# Mutations in an antibody Fv designed against a Pseudonocardia MerR-like protein

The starting design was an antibody Fv that could not be placed reliably on its target, a MerR-like DNA binding protein from Pseudonocardia. All structures and binding outcomes described here were computed, not measured.

Target sequence: MNDEPRLVPTSVLARVLGLSDRTIQRYRQLGVLKPDVVSPGGHARWNVEKVRQKLRELAEQGRDEA

Starting design: VH: QVQLQESGPGLVKPSETLSLTCTVSGGSISSELNLWGWIRQPPGKGLEWIGSITSSRNAFYNPSLKSRVTISVDTSKNQFSLKMNSMTAADTAVYYCAREGLIIELEGLKIYYPPFDYWGQGTLVTVSS VL: QSALTQPPSVSGAPGQRVAISCTGSSAVISDDNDVHWYQQLPRTAPKLLIYGADQRPSGVPDRFSGSQSGTSASLVITGLQPEDEADYFCQSEGDGGVYEVFGTGTKVTVL

Modelled complex:
């Protein structure tokens, strides 16, 4: 059984998470999210579960700080 | 609650560099949920965003000011700072520091950490010889 | 030449309704780019009034409301009070999504 994470393009990440391209671009530019891989041509690749977990952590952190 | 306080000179000579510091208390500047911003307001005029910085030192600037502005953060002092080169009379303004919230979207839900929700009292900077 | 345009002034009598518009291109106002509003009383720092188009922070009276549709946003004050006389600014993310833009500002006068 292959357990290696599947990496997806930014457009697929946005679609799977129900986020806009603008939101993903903002998170990347702010350093909130970092692509797992950037190709030689500059195309970002993402682990969906890592991104989902990071966003969940930030949402939980905000509740605790409020 | 979070409080912000500006400090620095109120008078700057033309062509010199403005240096302001904002001290944050009642909260950590290291939070991943916020950026830390500088906004100015010329007397009798509107608000102009100068720039914002993350605790990880990613800085973002108003394109019209970018060539002469640097924002920095010192997490050990819970402070962030503004430097603006080549000051002119047109730069006379009240300068504010403020906390900026990050919008988190998760599974179709937007969670807003309120934008610019805490402001310093502002400090007037006059550029005059 | 701000990317977010507001009327310079609006006025109303106590108890009346006033509305302040904020308009821009789809790069600065859209379904993916919400407008926020600030109240600035004379000689004070701005105070967050509405965020995320229509959310009120704790302590903001419900006579303040916001809405957004297309490339336009609106702040409505019902039951206008003398203490509402202030400058009001809209704000959103600029083109590209990494910098902030304030609107041109609107002075509300209570007659």
């Amino acid at each position: 059984m292959n357990d290696e994470p599947r990496l997806v393009p930014t457009s697929v990440l946005a679609r799977v998470l129900g986020l806009s391209d603008r939101t993903i671009q903002r998170y990347r530019q702010l350093g909130v999210l970092k692509p797992d891989v950037v190709s030689p041509g500059g195309h970002a690749r993402w682990n969906v579960e890592k991104v989902r977990q990071k966003l969940r952590e930030l949402a939980e952190q905000g509740r605790d700080e409020a | 609650q979070v409080q912000l306080q500006e400090s620095g000179p109120g008078l700057v000579k033309p062509s010199e560099t403005l240096s302001l510091t904002c001290t944050v208390s009642g909260g950590s500047i290291s939070s991943e949920l916020n950026l830390w911003g500088w906004i100015r307001q010329p007397p009798g005029k509107g608000l102009e965003w100068i720039g914002s910085i993350t605790s990880s030192r990613n800085a973002f600037y108003n394109p019209s000011l970018k060539s002469r502005v640097t924002i920095s953060v010192d997490t050990s002092k819970n402070q962030f700072s503004l430097k603006m080169n080549s000051m002119t009379a047109a730069d006379t303004a009240v300068y504010y520091c403020a906390r900026e919230g990050l919008i988190i979207e998760l599974e179709g839900l937007k969670i807003y950490y309120p934008p610019f929700d805490y402001w310093g009292q502002g400090t007037l900077v006059t550029v005059s010889s | 030449q701000s990317a977010l345009t507001q009327p310079p002034s609006v006025s109303g009598a106590p108890g009346q309704r006033v509305a302040i518009s904020c308009t821009g291109s789809s790069a600065v106002i859209s379904d993916d780019n919400d407008v926020h509003w600030y109240q600035q009383l004379p000689r004070t720092a701005p105070k967050l009034l509405i965020y995320g188009a229509d959310q009120r922070p704790s302590g903001v009276p419900d006579r303040f409301s916001g809405s957004q549709s297309g490339t336009s946003a609106s702040l409505v004050i019902t039951g206008l009070q003398p203490e509402d006389e202030a400058d009001y600014f809209c704000q959103s993310e600029g083109d590209g999504g990494v910098y902030e833009v304030f609107g041109t500002g609107t002075k509300v006068t209570v007659l």

Numbering is sequential along each chain. Binder residues are marked heavy or light, and residues without a chain label belong to the target. Each round mutated the best design so far, called the template, and was compared with it.

## Round 1: heavy I104F and light N33W

The variant with heavy I104F and light N33W was classified by prediction as affinity-reducing. The mutations put large aromatic side chains into CDR-H3 and CDR-L1. Neither design had a dependable binding mode, so contacts could not explain the result. Both mutations were dropped.

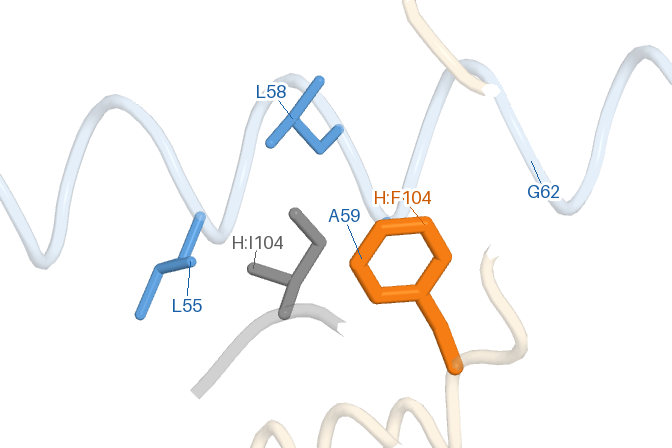
Heavy I104F near target L55, L58, A59 and G62, with the old binder overlaid on the new pose, the old side chain gray, the new one orange and target residues blue. The close-ups each come from a single predicted structure, whose polar contacts are dashed; the text goes by what most predictions agree on, which may be fewer bonds.

## Round 2: heavy Y113D and light Q55E

With heavy Y113D and light Q55E, the Fv was expected to bind about as tightly as the template. Adding acids to CDR-H3 and CDR-L2 left its placement uncertain, and the starting design remained the template.

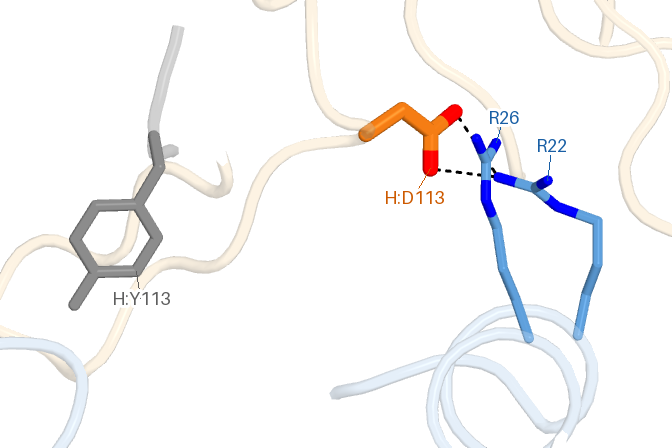
Heavy Y113D near target R22 and R26, with the old binder overlaid on the new pose.

## Round 3: heavy G108P and light G94Y

Benchmarked against the template, the heavy G108P and light G94Y variant ranked far higher for predicted binding. The Fv now took a defined position, although heavy P108 in CDR-H3 made no consistent contact and light Y94 in CDR-L3 only grazed R22. Replacing flexible glycines may have steadied the loops, but neither mutation was tested alone. Both were carried forward.

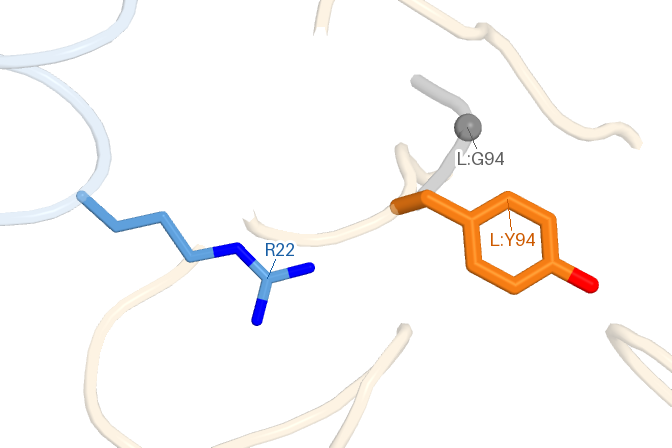
Light G94Y beside target R22.

## Round 4: heavy I111L

The predicted affinity conferred by heavy I111L exceeded that of the template. This CDR-H3 isoleucine had rested against L19, T23, I24, Y27 and L55, and leucine kept all but I24. Elsewhere, heavy P114 reached L30, while CDR-L1 lost hydrogen bonds to S20 and R22. Leucine branches farther from the backbone, which may have suited this largely hydrophobic patch better. The mutation was kept.

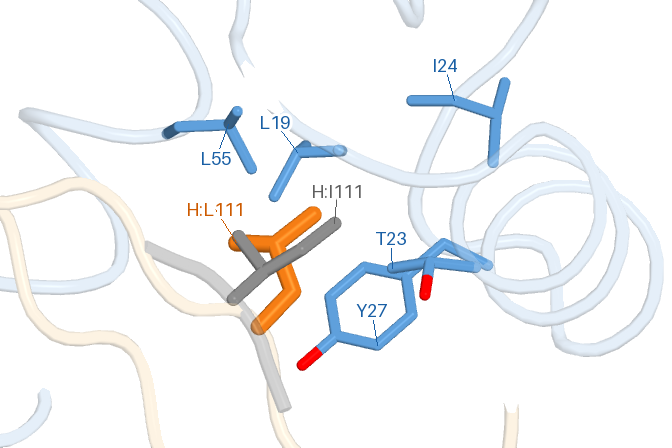
Heavy I111L among target L19, T23, I24, Y27 and L55.

## Round 5: heavy N34L and heavy G101R

Heavy N34L with heavy G101R was predicted to be affinity-enhancing. In CDR-H1, leucine gave up the asparagine's marginal contact with E65. In CDR-H3, arginine brushed G62, where glycine had made no lasting contact. The benefit may have been indirect, since hydrogen bonds appeared from heavy N58 to the Q29 backbone and from light N33 to R26. Both mutations entered the template.

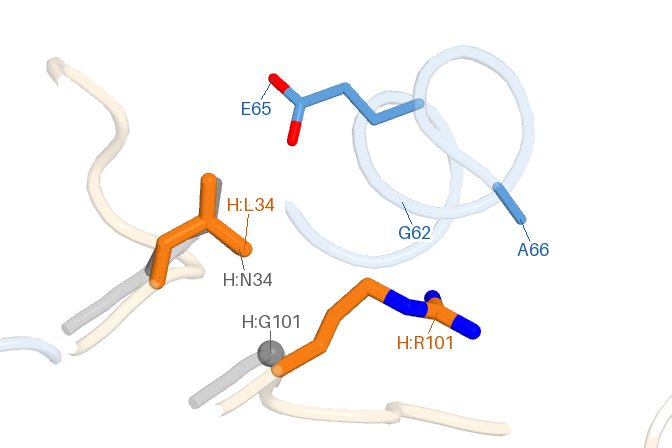
Heavy G101R and heavy N34L with target G62, E65 and A66.

## Round 6: light E93S and light D95I

The light E93S and light D95I variant was expected to bind more tightly than the template. The gain came despite the loss of CDR-L3 salt bridges from light E93 to R26 and from light D95 to R22. Serine instead hydrogen-bonded to R26, and isoleucine lay against R22. New backbone hydrogen bonds linked light Y94 to R26 and heavy I103 to Y27. Charged groups are costly to strip of water, so neutral contacts may have served better here. Both mutations were retained.

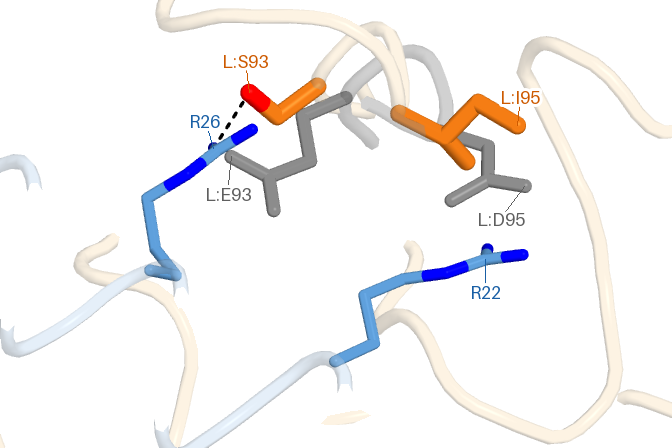
Light E93S and light D95I beside target R22 and R26.

## Round 7: heavy L35D and light S26D

Against the template, heavy L35D with light S26D ranked far lower for predicted binding. Heavy L35 in CDR-H1 had packed against L30, which aspartate scarcely reached, and heavy F60 also lost its hold on L30. Light position 26 in CDR-L1 made no stable contact in either form. A charge beside a hydrophobic side chain was a plausible cause, though it was not isolated. The pair was discarded.

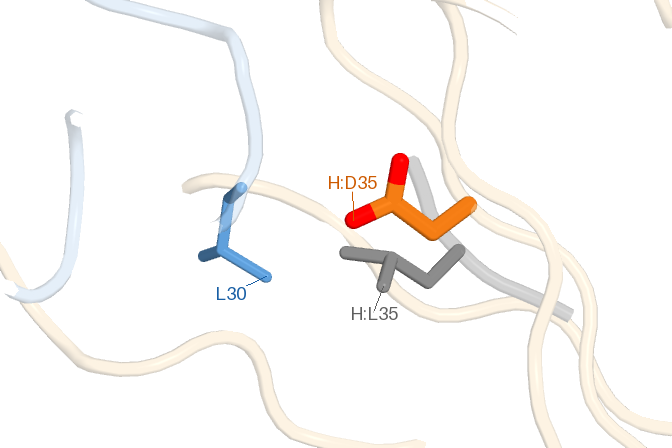
Heavy L35D beside target L30.

## Round 8: heavy L106F

The modelled affinity with heavy L106F roughly equalled that of the template. In CDR-H3, leucine had contacted R56 and A59, whereas phenylalanine contacted R52 and R56. The ring apparently traded one contact for another of similar value and was not adopted.

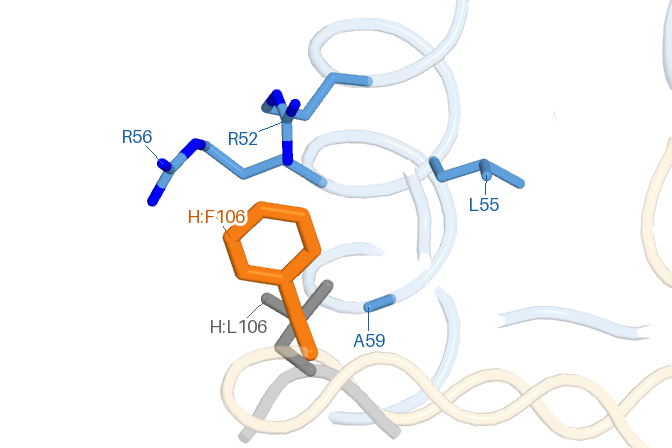
Heavy L106F with target R52, L55, R56 and A59.

## Round 9: heavy E105Q, heavy Y113D and light G97E

The combination of heavy E105Q, heavy Y113D and light G97E was classified by prediction as affinity-enhancing. Heavy Y113 had leaned on T23 and R26, and aspartate replaced that packing with a salt bridge to R22. Heavy position 105 still lacked a regular partner, and light position 97 kept its backbone hydrogen bond to R26. Light S93 and light Y94 gained backbone hydrogen bonds to R22.

Heavy Y113D had brought no gain as part of round 2, so any benefit may have required a settled binding mode. Its share could not be separated here, and all three mutations were carried forward.

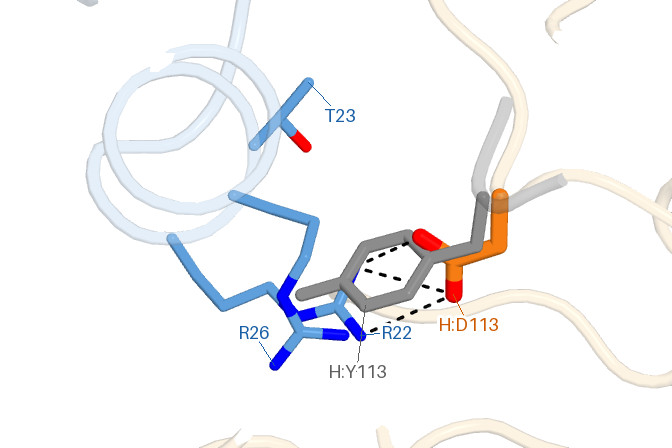
Heavy Y113D with target R22, T23 and R26.

## Round 10: heavy F60Y

The heavy F60Y variant was expected to bind about as tightly as the template. The CDR-H2 ring stayed on L30, and tyrosine added a hydrogen bond to the Q29 backbone. Heavy N58 lost its own bond to that backbone, perhaps cancelling the gain. Phenylalanine was retained.

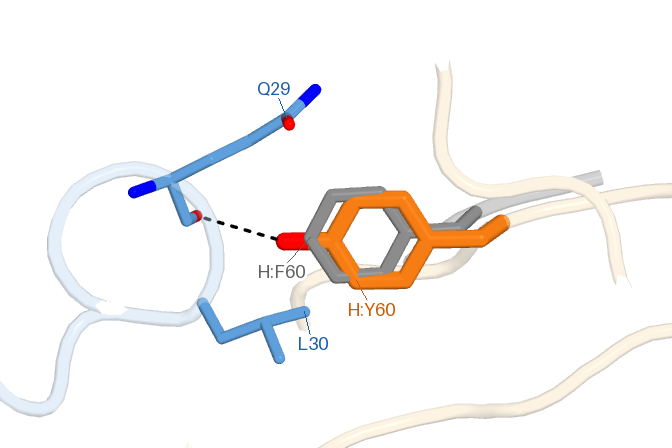
Heavy F60Y beside target Q29 and L30.

## Round 11: heavy S31Y and heavy P114I

Benchmarked against the template, heavy S31Y with heavy P114I ranked far lower for computed binding. In CDR-H1, serine had hydrogen-bonded to Q61 and E65. Tyrosine instead bonded to the backbone of L58 and G62 and lay against Q61 and G62. In CDR-H3, isoleucine lost the proline's contact with L30, and heavy I104 parted from Y27. Added bulk or the loss of proline's rigidity may have disturbed the loops. Neither mutation was kept.

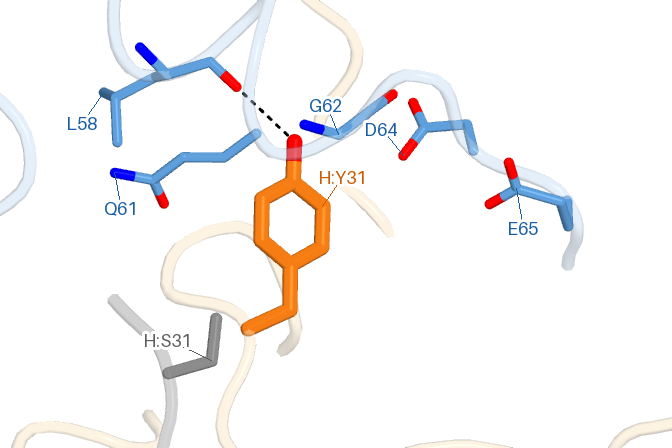
Heavy S31Y with target L58, Q61, G62, D64 and E65.

## Round 12: heavy L33D and light S93T

The predicted affinity conferred by heavy L33D and light S93T trailed that of the template. Heavy L33 in CDR-H1 had packed against L58 and Q61, whereas aspartate brought a negative charge close to E65. Light T93 touched R26 but lacked the serine's hydrogen bonds to R22 and R26. Either change could have outweighed the new salt bridges from heavy R99 to E65 and heavy D113 to R26. Both were dropped.

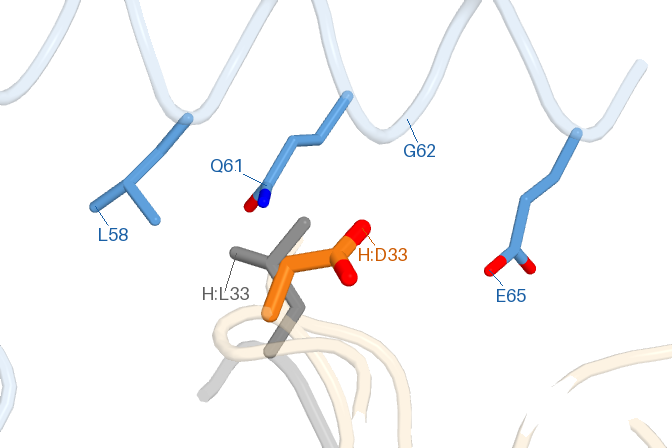
Heavy L33D with target L58, Q61, G62 and E65.

## Round 13: heavy L111R and light G96L

Heavy L111R with light G96L was predicted to be affinity-reducing. Arginine kept contact with T23 and Y27 and hydrogen-bonded to T23, but it lost L19 and L55. Light L96 made a backbone hydrogen bond to Q29, which glycine had only skimmed. These polar gains probably did not repay the lost hydrophobic packing. The template was unchanged.

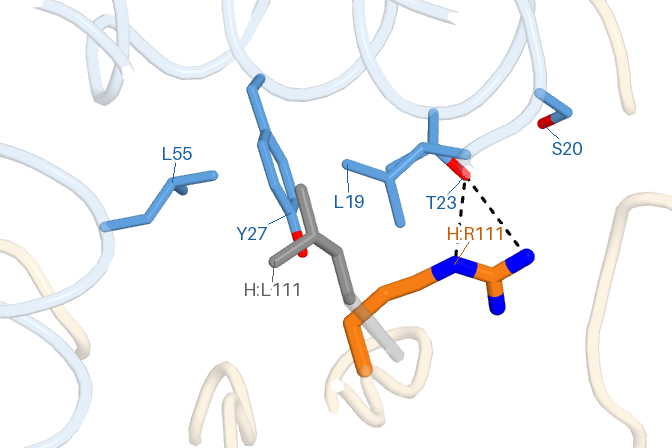
Heavy L111R among target L19, S20, T23, Y27 and L55.

## Round 14: heavy L111I and light N33V

The heavy L111I and light N33V variant was expected to bind far more weakly than the template. Isoleucine met the same target residues as leucine, and light position 33 remained at the fringe of R22, so these contacts did not explain the drop. Elsewhere, light I95 lost a backbone hydrogen bond to R26. The direction agreed with the preference for leucine in round 4, although valine may have contributed. Both mutations were discarded.

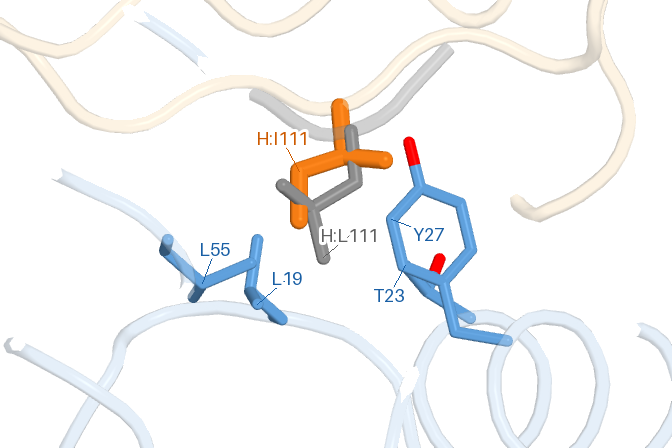
Heavy L111I among target L19, T23, Y27 and L55.

## Round 15: heavy L106P, heavy D113Y and light I95R

Relative to the template, the variant with heavy L106P, heavy D113Y and light I95R ranked far lower for predicted binding. Proline kept A59 but lost R56, and tyrosine exchanged the salt bridge to R22 for packing against R26. Light R95 placed a positive charge beside R22 and lacked the isoleucine's backbone hydrogen bonds to R22 and R26. Removing an acid while adding a base probably disrupted the network around R22, where light S93 and light Y94 also lost bonds. None of the mutations was kept.

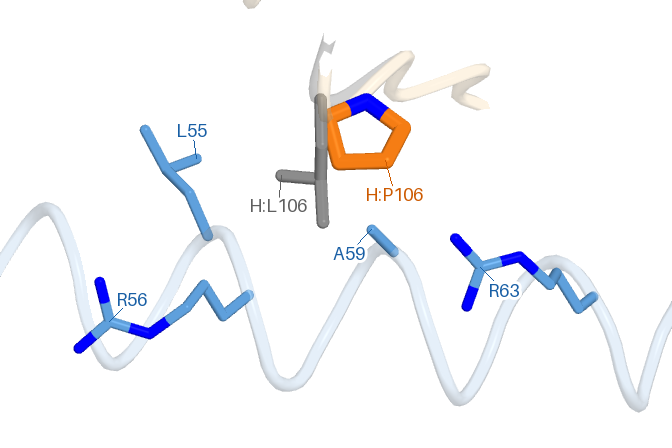
Heavy L106P with target L55, R56, A59 and R63.

## Round 16: heavy N58R

The computed affinity with heavy N58R approximately matched that of the template. In CDR-H2, arginine preserved the hydrogen bond to the Q29 backbone, added one to the R28 backbone and touched G31. The cost of ordering a long, flexible side chain may have offset these additions. Asparagine stayed in the template.

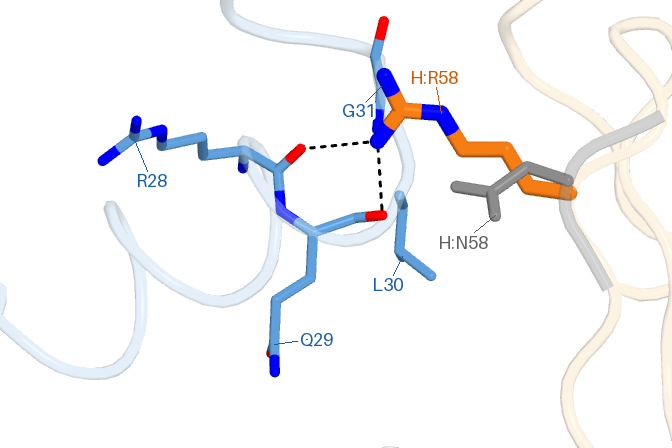
Heavy N58R with target R28, Q29, L30 and G31.

## Round 17: heavy L102F and light Y94M

Heavy L102F with light Y94M was classified by prediction as affinity-neutral. In CDR-H3, phenylalanine kept the leucine's contact with Y27 and extended to L30 and V32, while heavy P114 lost L30 and heavy N58 lost its bond to Q29. Light M94 kept the backbone hydrogen bonds to R22 and R26, suggesting that they did not need the tyrosine ring. The pair was not adopted.

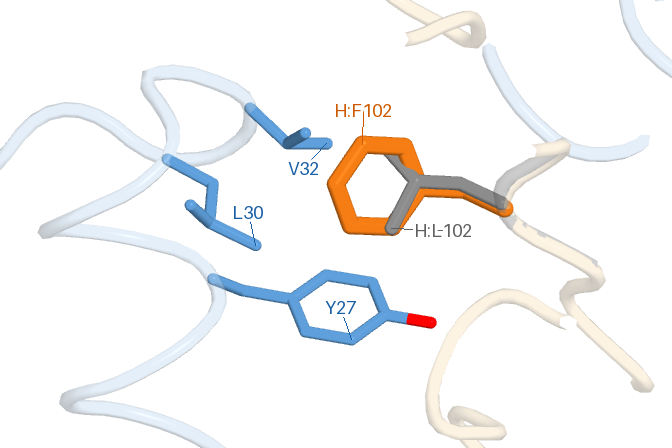
Heavy L102F with target Y27, L30 and V32.

## The final design and the target's preferences

The best design was the one made in round 9, which ranked far above the start for predicted binding and had a confidently modelled interface. Its heavy chain carried N34L, G101R, E105Q, G108P, I111L and Y113D, and its light chain carried E93S, G94Y, D95I and G97E.

Final design: VH: QVQLQESGPGLVKPSETLSLTCTVSGGSISSELLLWGWIRQPPGKGLEWIGSITSSRNAFYNPSLKSRVTISVDTSKNQFSLKMNSMTAADTAVYYCARERLIIQLEPLKLYDPPFDYWGQGTLVTVSS VL: QSALTQPPSVSGAPGQRVAISCTGSSAVISDDNDVHWYQQLPRTAPKLLIYGADQRPSGVPDRFSGSQSGTSASLVITGLQPEDEADYFCQSSYIGEVYEVFGTGTKVTVL

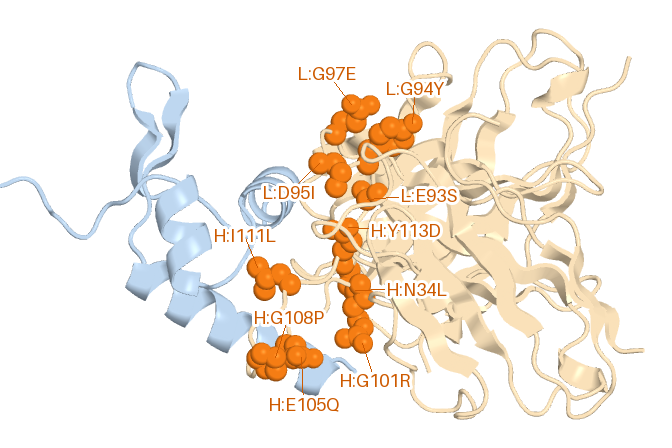
The final complex, with the target pale blue, the binder pale orange and side chains that differ from the start shown as orange spheres.

The predictions favored a hydrophobic CDR-H3 laid across the target's helices. Aliphatic side chains at heavy positions 102, 104, 106, 109 and 111 covered a surface that included L17, L19, Y27, L55, L58 and A59. Leucine over isoleucine at heavy 111 was the only gain traced to a single mutation. The largest step came from replacing the glycines at heavy 108 and light 94 together.

Around R22 and R26, the favored designs combined CDR-L3 backbone hydrogen bonds with serine at light 93, an uncharged residue at light 95 and aspartate at heavy 113. Elsewhere they kept a small polar residue at heavy 31 for Q61 and E65, glutamate at heavy 32 for K54, leucines at heavy 33 and 35, and an aromatic ring at heavy 60 and proline at heavy 114 against L30.

The predictions disfavored variants with charges at heavy 33, 35 or 111, arginine at light 95, or heavy S31Y with heavy P114I, though each of these was tested only in combination. Larger side chains at heavy 58, 60, 102 and 106 added or exchanged contacts without improving predicted binding.